# Replacements in a nanobody against a Bacteroidota response regulator receiver protein

The target is a response regulator receiver protein from Bacteroidota, possibly a single domain of it. The binder is a 114-residue nanobody.

Target sequence: MNPLHILIIGRHQQIMETVVRLIESQRGWSAKGALTDDEAVALFQQENFDLVLIGGGVEETSEEKLKEVFLKKNPAVKIIRHYGGGSGLLFNEIHEAIAETSK

Starting nanobody: QVQLVESGGGLVQAGGSLRLSCAASGSVISDGFGGWYRQAPGKQRELVAAILADGRTDYADSVKGRFTLSRDNAKNTVYLQMNSLKPEDTAVYYCNVLDYGDYWGQGTQVTVSS

Computed backbone of the complex, before any changes:
């Protein structure tokens, strides 16, 4: 069982606070949130993240640029999009992503 | 406080059409994104269709080409046009317009008879 450090990228402060809280309610998971592209890049450069969650509020051009930057630094990082649907779908999306990386 | 009201469900024969509506209070739809989810008996809730903040749409493979998602930001409403319905589309359909919240309405029942 490996701890997970998750970067969450979104645009809405209140939604971000909720997602961080939900993730950190799970044993062994930690999260940092970024509300801008510059903040996301800075956090990704400063810390090692296993997974990046891209929220539905993030623009396509930002998503493409961020993915390029993240994969250049860490080609093994998993990057997924979260479509909402509450805590149940969030945890399922995360579990599916880490199942691919746990080997 | 957000309130979500789903409507438009019902009983329809296979091959038929229904249009679901999701009305939200406030300006949540105009500021964000959302989608339609469904839950058949004994199954987990699954994503059916989503619209992102920049207008991109995404659909479950099982409904691509048959379902069309649209929104009317002036009415704070999201629509799901369901064509060519199949018995396997039978489920309670829910809308959710908050990306990270656990806000669910009562849903609207869609039953497709063979």
């Amino acid at each position: 069982m490996n701890p997970l450090h998750i970067l969450i990228i979104g645009r809405h402060q209140q939604i971000m606070e909720t997602v961080v809280r939900l993730i950190e309610s799970q044993r062994g998971w930690s999260a940092k949130g970024a509300l801008t592209d510059d903040e996301a890049v800075a956090l990704f450069q400063q810390e090692n993240f296993d997974l990046v969650l891209i929220g539905g509020g993030v623009e396509e051009t930002s998503e493409e640029k961020l993915k390029e930057v993240f994969l250049k630094k860490n080609p093994a990082v998993k990057i997924i999009r979260h479509y909402g649907g509450g805590s149940g779908l969030l945890f399922n999306e995360i579990h599916e992503a880490i199942a691919e990386t746990s080997k | 406080q957000v309130q979500l009201v789903e409507s438009g469900g019902g009983l329809v024969q296979a091959g038929g059409s229904l249009r679901l509506s999701c009305a939200a209070s406030g300006s949540v739809i105009s500021d964000g994104f959302g989608g339609w989810y469904r839950q058949a008996p004994g199954k987990q809730r699954e994503l059916v269709a989503a619209i992102l903040a920049d207008g991109r749409t995404d659909y479950a493979d099982s409904v691509k080409g048959r379902f069309t998602l649209s929104r009317d930001n002036a009415k704070n409403t999201v629509y799901l046009q369901m064509n060519s319905l199949k018995p396997e589309d039978t489920a309670v359909y829910y809308c959710n317009v908050l990306d990270y919240g656990d806000y669910w309405g009562q849903g609207t029942q869609v039953t497709v008879s063979s």

Numbering is sequential along each chain, not by an antibody scheme. The target site includes a helical face (Q14, I15, T18, R21, L22) and glycine-rich loops (G56–G57 and Y83–G88), with H12, H82 and L89 nearby.

All structures and binding outcomes here are computed, and none comes from an assay. Each candidate is made from the working design, the best so far, and succeeds it only if predicted to bind better. Replacements always refer to the binder.

Candidate 1. The D58K variant is predicted to gain binding strength over the starting design, which has no reliable pose. The new lysine in CDR2 packs against target Y83, and a positive side chain may suit that aromatic ring better than a carboxylate does. D58K is carried forward.

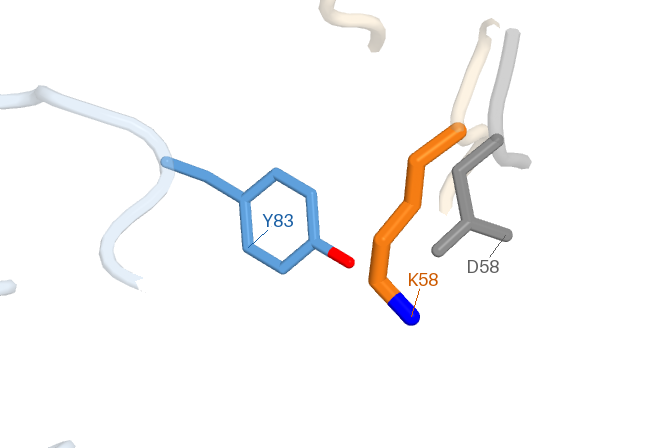
D58K beside target Y83, with the old side chain gray, the new one orange and target residues blue. Only one of the repeated predictions is pictured each time, with dashes for its possible hydrogen bonds; a bond that most other predictions lack is treated as absent in the text.

Candidate 2. With D54N, the binder is expected to bind less tightly. D54 in CDR2 hydrogen-bonds to the backbone of target E60, and the variant has no dependable pose. In this arrangement, a neutral amide may accept that bond less well than a carboxylate.

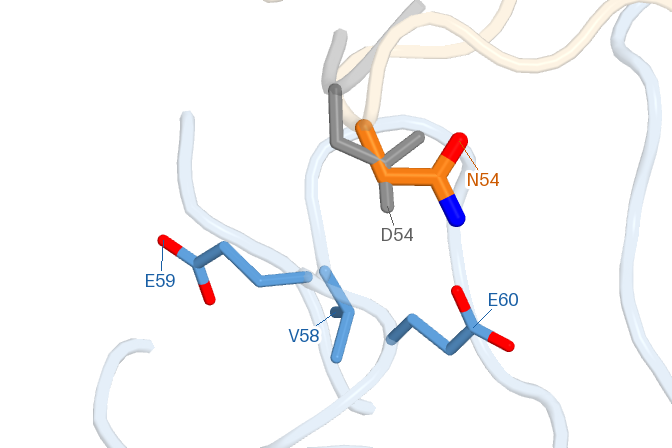
D54N overlaid on the earlier pose, near target V58, E59 and E60.

Candidate 3. Here F33Y+Y100N+G101R is examined, and predicted binding is greatly diminished. F33 in CDR1 has no stable contact, while Y100 and G101 in CDR3 only graze target T18 and G86, respectively. The variant cannot be placed reliably, and these sparse contacts do not explain why.

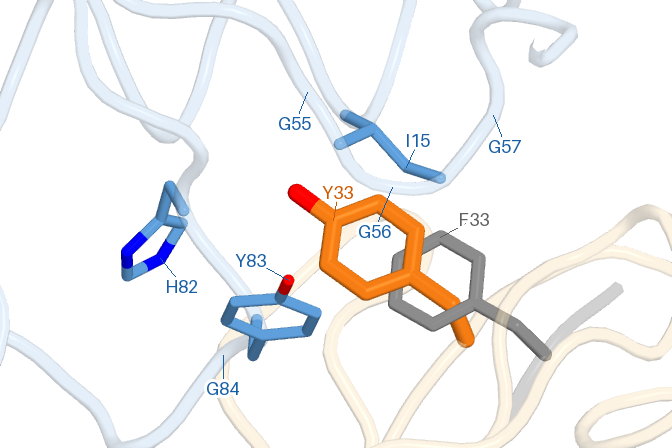
F33Y near target I15, G56, H82 and Y83.

Candidate 4. As for F33V+D54T+D99G, the modelled binder ends up binding far worse. It has no settled pose, and it lacks the carboxylates that bond D54 to the target E60 backbone and CDR3 residue D99 to target H82. Either loss could matter, as could the smaller residue at 33.

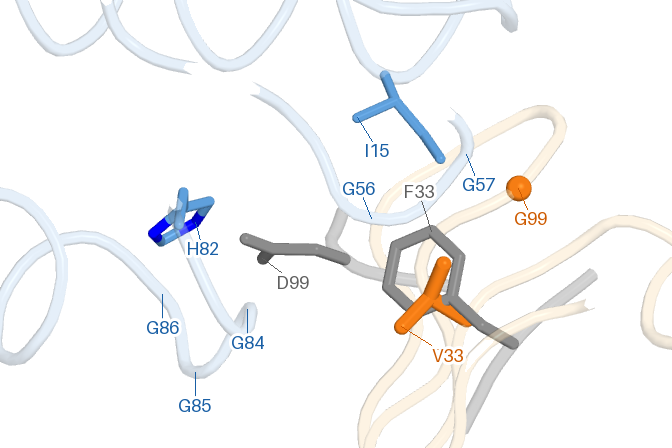
D99G and F33V overlaid on the earlier pose, near target I15, H82 and G85.

Candidate 5. With F33Y+A53P+Y100N, predicted affinity rises, and the pose shifts. Y33 now packs on target I15, G56, Y83 and G84 and hydrogen-bonds to the G56 and H82 backbones. In CDR2, proline gives up the backbone bond of A53 to target G56 and packs on I15. N100 rests on target Q14 and bonds through its own backbone to T18 and R21.

Binder L52, D54 and R56 gain contacts with the target's G56–G57 loop, while D54 releases E60. Candidate 3 also contains F33Y and Y100N, so their value depends on the accompanying replacement. All three are carried forward.

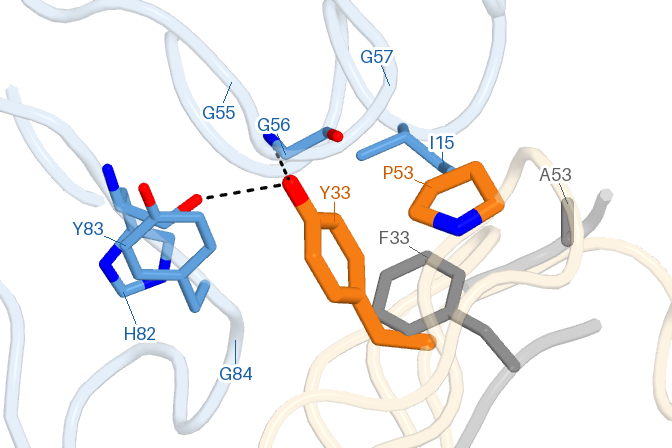
F33Y and A53P near target I15, G56, H82 and Y83, with the old binder overlaid on the new pose.

Candidate 6. P53N+N100Y+D102T signals a possible large loss of predicted affinity. No reliable pose remains. The replacements disturb P53 on target I15, N100 on Q14, and CDR3 residue D102, which packs on target L22 and G86 and hydrogen-bonds to S87. Their separate effects are unknown.

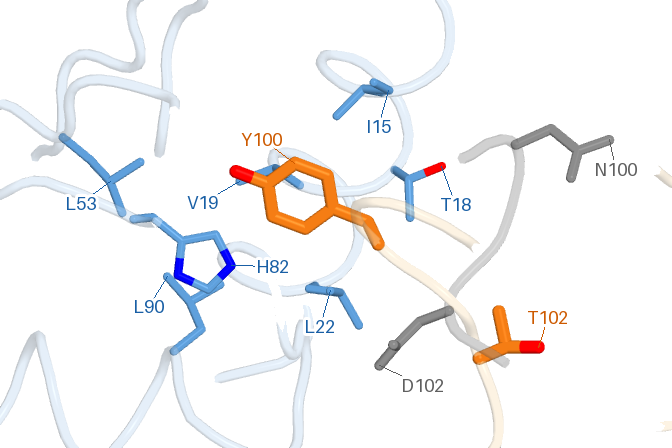
N100Y and D102T overlaid on the earlier pose, near target T18, V19 and L22.

Candidate 7. The Y33F+L52Q+D102N variant loses much predicted strength against the working design, and its placement becomes uncertain. Phenylalanine lacks the hydroxyl that bonds to the target backbone. Glutamine puts a polar group where CDR2 residue L52 packs on target G56 and Y83, and asparagine removes the charge beside S87. Any of these could contribute.

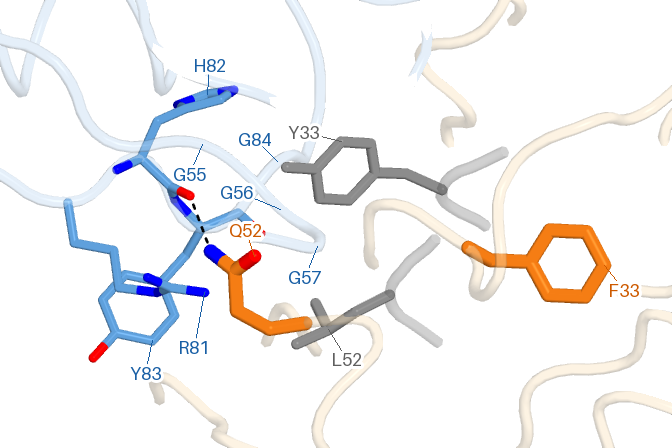
Y33F and L52Q near target G56, H82 and Y83.

Candidate 8. With R56N, the binder is expected to bind about as tightly. R56 in CDR2 bonds to the target G56 backbone but lies near the like charge of target R81. Asparagine makes no lasting contact, so the lost bond and relieved repulsion may cancel. The working design keeps R56.

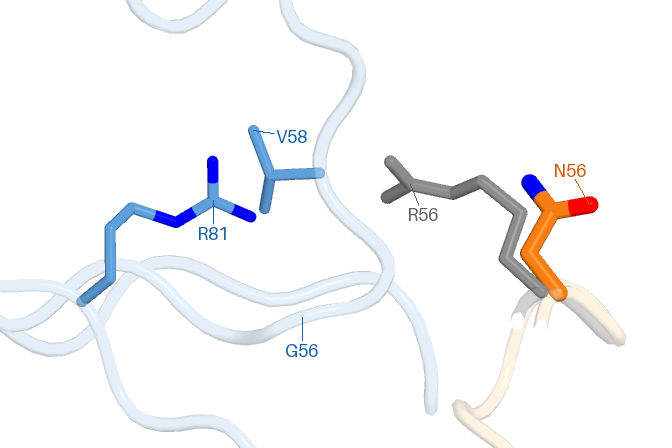
R56N near target G56, V58 and R81.

Candidate 9. Here Y33S+K58D+D99V is examined, and modelled binding is sharply diminished, with no dependable pose. Serine cannot fill the space of the Y33 ring, and K58D reverses the charge beside target Y83. Valine may also constrain the CDR3 backbone where D99 now bonds to target T18.

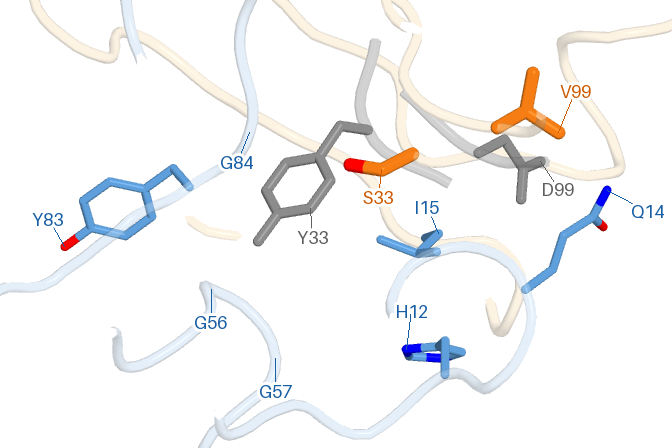
Y33S and D99V near target Q14, I15, G56 and Y83.

Candidate 10. As for D54N+K58E+N100G, the binder is predicted to bind far worse. N54 leaves target G57, while E58 still packs on Y83. G100 keeps the backbone bonds to target T18 and R21 but loses Q14. Binder R45 and R56 also release target L89 and G56, respectively. No single cause is isolated.

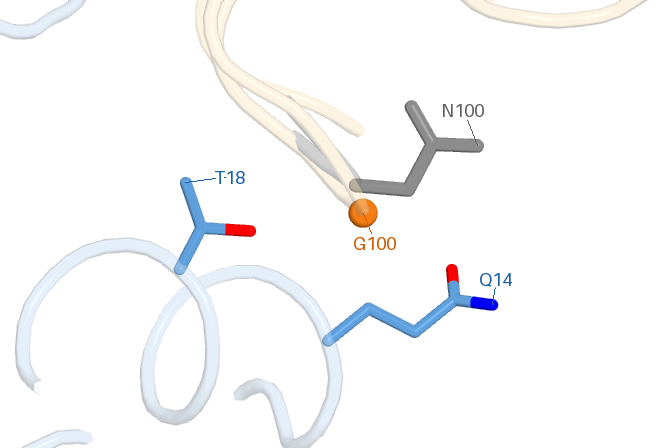
N100G near target Q14 and T18.

Candidate 11. With I29E, predicted affinity falls steeply. I29 in CDR1 only brushes target H12 and Q14. Glutamate still brushes Q14, and binder D54 loses its packing on target G57. These small changes do not account for the drop, although a charge here might unsettle CDR1.

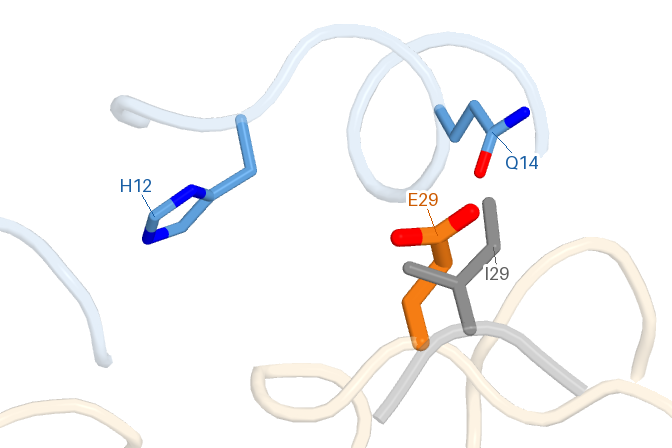
I29E near target H12 and Q14.

Candidate 12. I29R+A50Q+G101L points to a possible large loss of predicted affinity, and the pose is unresolved. Larger side chains replace I29, CDR2 residue A50 at the edge of target Y83, and G101, whose backbone bonds to target T18. Crowding is plausible but cannot be assigned to one position.

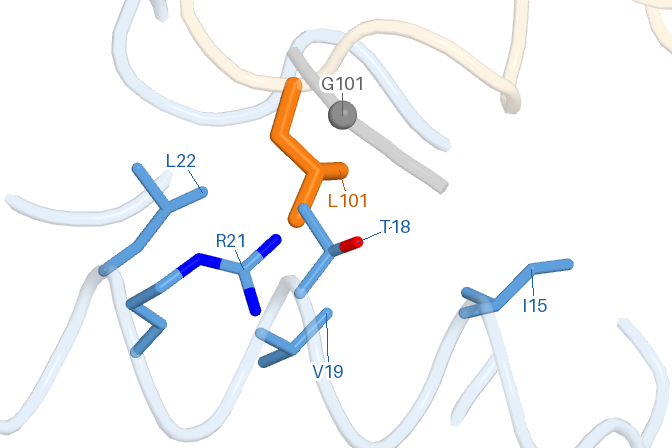
G101L overlaid on the earlier pose, near target T18, R21 and L22.

Candidate 13. The I29L variant gains predicted strength over the working design. Leucine packs on target Q14, which isoleucine scarcely reaches, and nearby binder D31 gains packing on target H12. Different branching with the same nonpolar character appears to seat CDR1 more closely. I29L is carried forward.

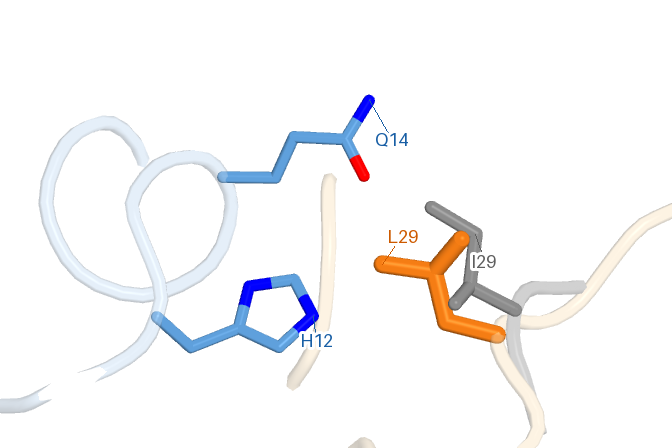
I29L near target H12 and Q14.

Candidate 14. With Y33K+L98R+G101S, the binder is expected to bind much less tightly and has no reliable pose. Flexible, charged side chains replace the Y33 ring and CDR3 residue L98, which packs on target T18 and G86. Burying charges on these uncharged surfaces is probably costly, and serine may also alter the loop at 101.

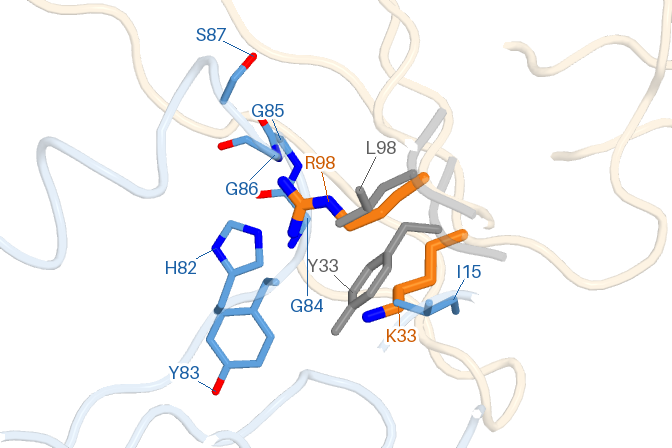
Y33K and L98R overlaid on the earlier pose, near target I15, Y83 and G86.

Candidate 15. Here D99T is examined, and predicted binding is diminished. The backbone bond to target T18 survives. Binder Y33 and R56 gain bonds to the target G57 backbone and P53 reaches H12, but L29 loses Q14 and D31 loses H12. The effect appears indirect, perhaps through the seating of CDR1.

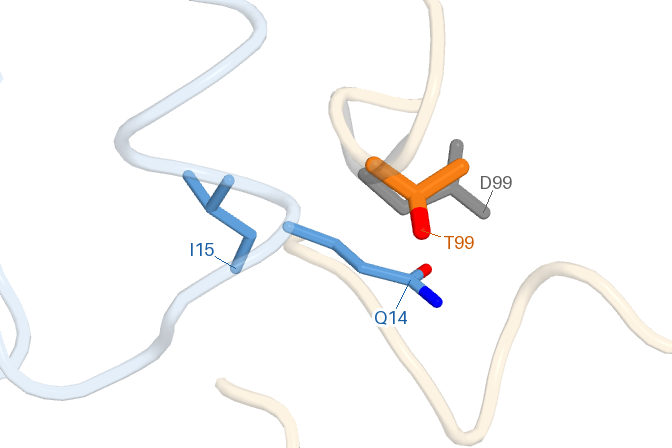
D99T near target Q14 and I15.

Candidate 16. As for G101Y, the modelled binder ends up binding worse. The backbone bond to target T18 disappears, and tyrosine only skims T18 and R21. Glycine probably permits a close approach to the helix that a bulky residue hinders.

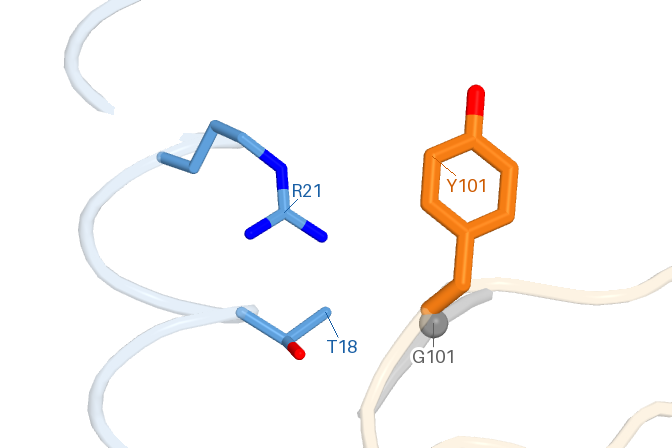
G101Y near target T18 and R21.

Candidate 17. With K58E, predicted affinity falls sharply. Glutamate still packs on target Y83, but binder L29 and D31 lose their contacts with target Q14 and H12. Together with candidate 1, this suggests that charge matters at 58, and that touching the ring is not enough.

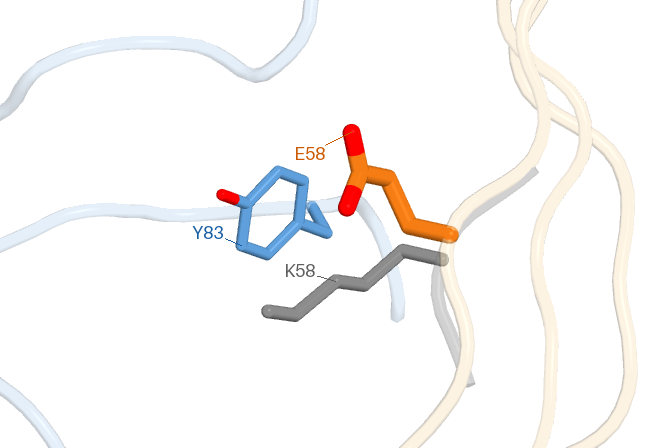
K58E beside target Y83.

Candidate 18. L29F+Y33R+D102A marks a possible large loss of predicted affinity, with no settled pose. Phenylalanine adds bulk beside target Q14, arginine replaces the closely packed Y33 ring, and alanine cannot make the side-chain bonds to target S87. The cost cannot be apportioned among them.

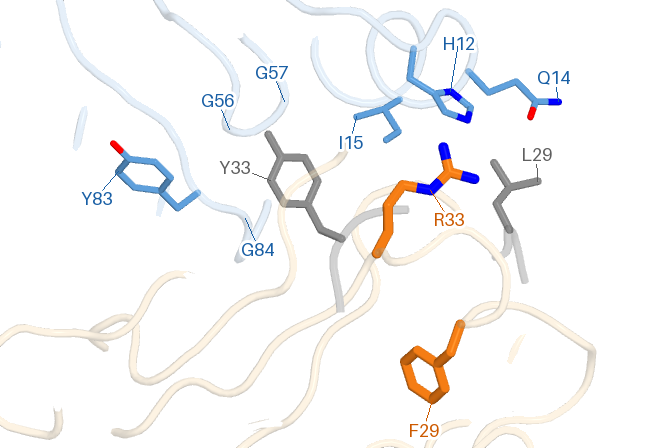
Y33R and L29F overlaid on the earlier pose, near target Q14, I15 and Y83.

Candidate 19. The L29I+G34A+D54N variant is predicted to gain strength over the working design. I29 gives up target Q14, CDR1 position 34 has no stable contact before or after, and N54 packs on target G57 as aspartate does. Binder P53 gains target H12, while D31 loses H12 and R56 loses G56.

These contacts do not explain the gain, though alanine might stiffen CDR1. Unlike in candidate 2, position 54 has no bond to target E60 to lose. All three replacements are kept.

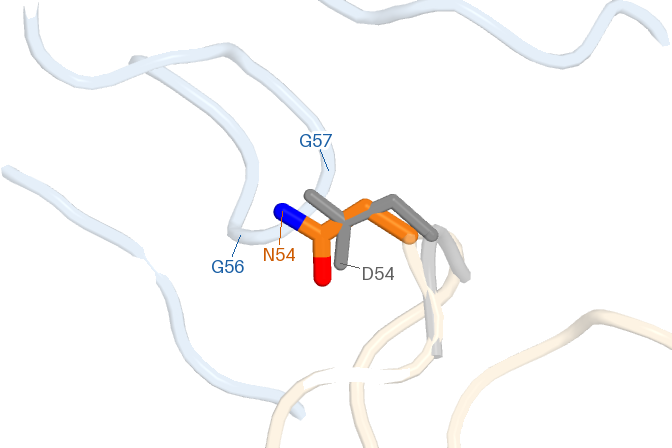
D54N near target G56 and G57.

Candidate 19 is the best design overall. It differs from the start by F33Y+G34A+A53P+D54N+D58K+Y100N, has a confidently modelled interface and is predicted to bind far better.

Final nanobody: QVQLVESGGGLVQAGGSLRLSCAASGSVISDGYAGWYRQAPGKQRELVAAILPNGRTKYADSVKGRFTLSRDNAKNTVYLQMNSLKPEDTAVYYCNVLDNGDYWGQGTQVTVSS

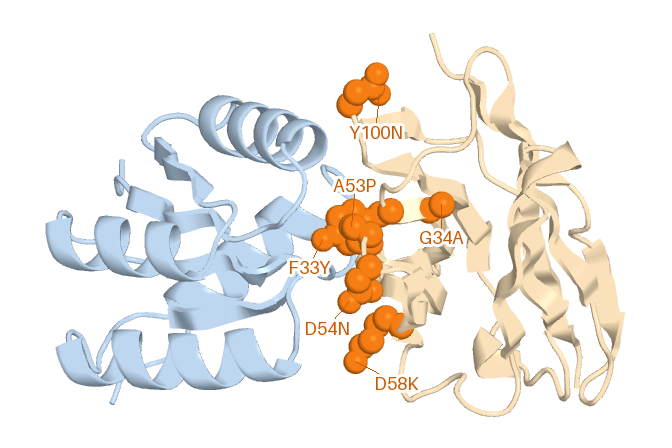
The final complex, with the target pale blue, the binder pale orange and side chains that differ from the start as orange spheres.

Against this target, the predictions favor side chains that lie against the glycine-rich loops and bond to their exposed backbone. Binder Y33 does both, although it is never varied alone. Nonpolar L52 and P53 cover target G56, Y83 and I15, and position 58 favors lysine over an acid beside Y83. Framework residues Y37 and W104 lie along target G84–G88, while Q44 and R45 reach N92 and L89.

In CDR3, the predictions favor a backbone close to target T18 and R21, with aspartate at 99 and glycine at 101. L98 supplies nonpolar packing, and polar N96 and D102 bond to target G85 and S87. Position 56 tolerates asparagine, and the preference at 54 depends on context. The features to avoid are acids at 29 or 58, bulk at 101, and combinations that remove Y33 or D102.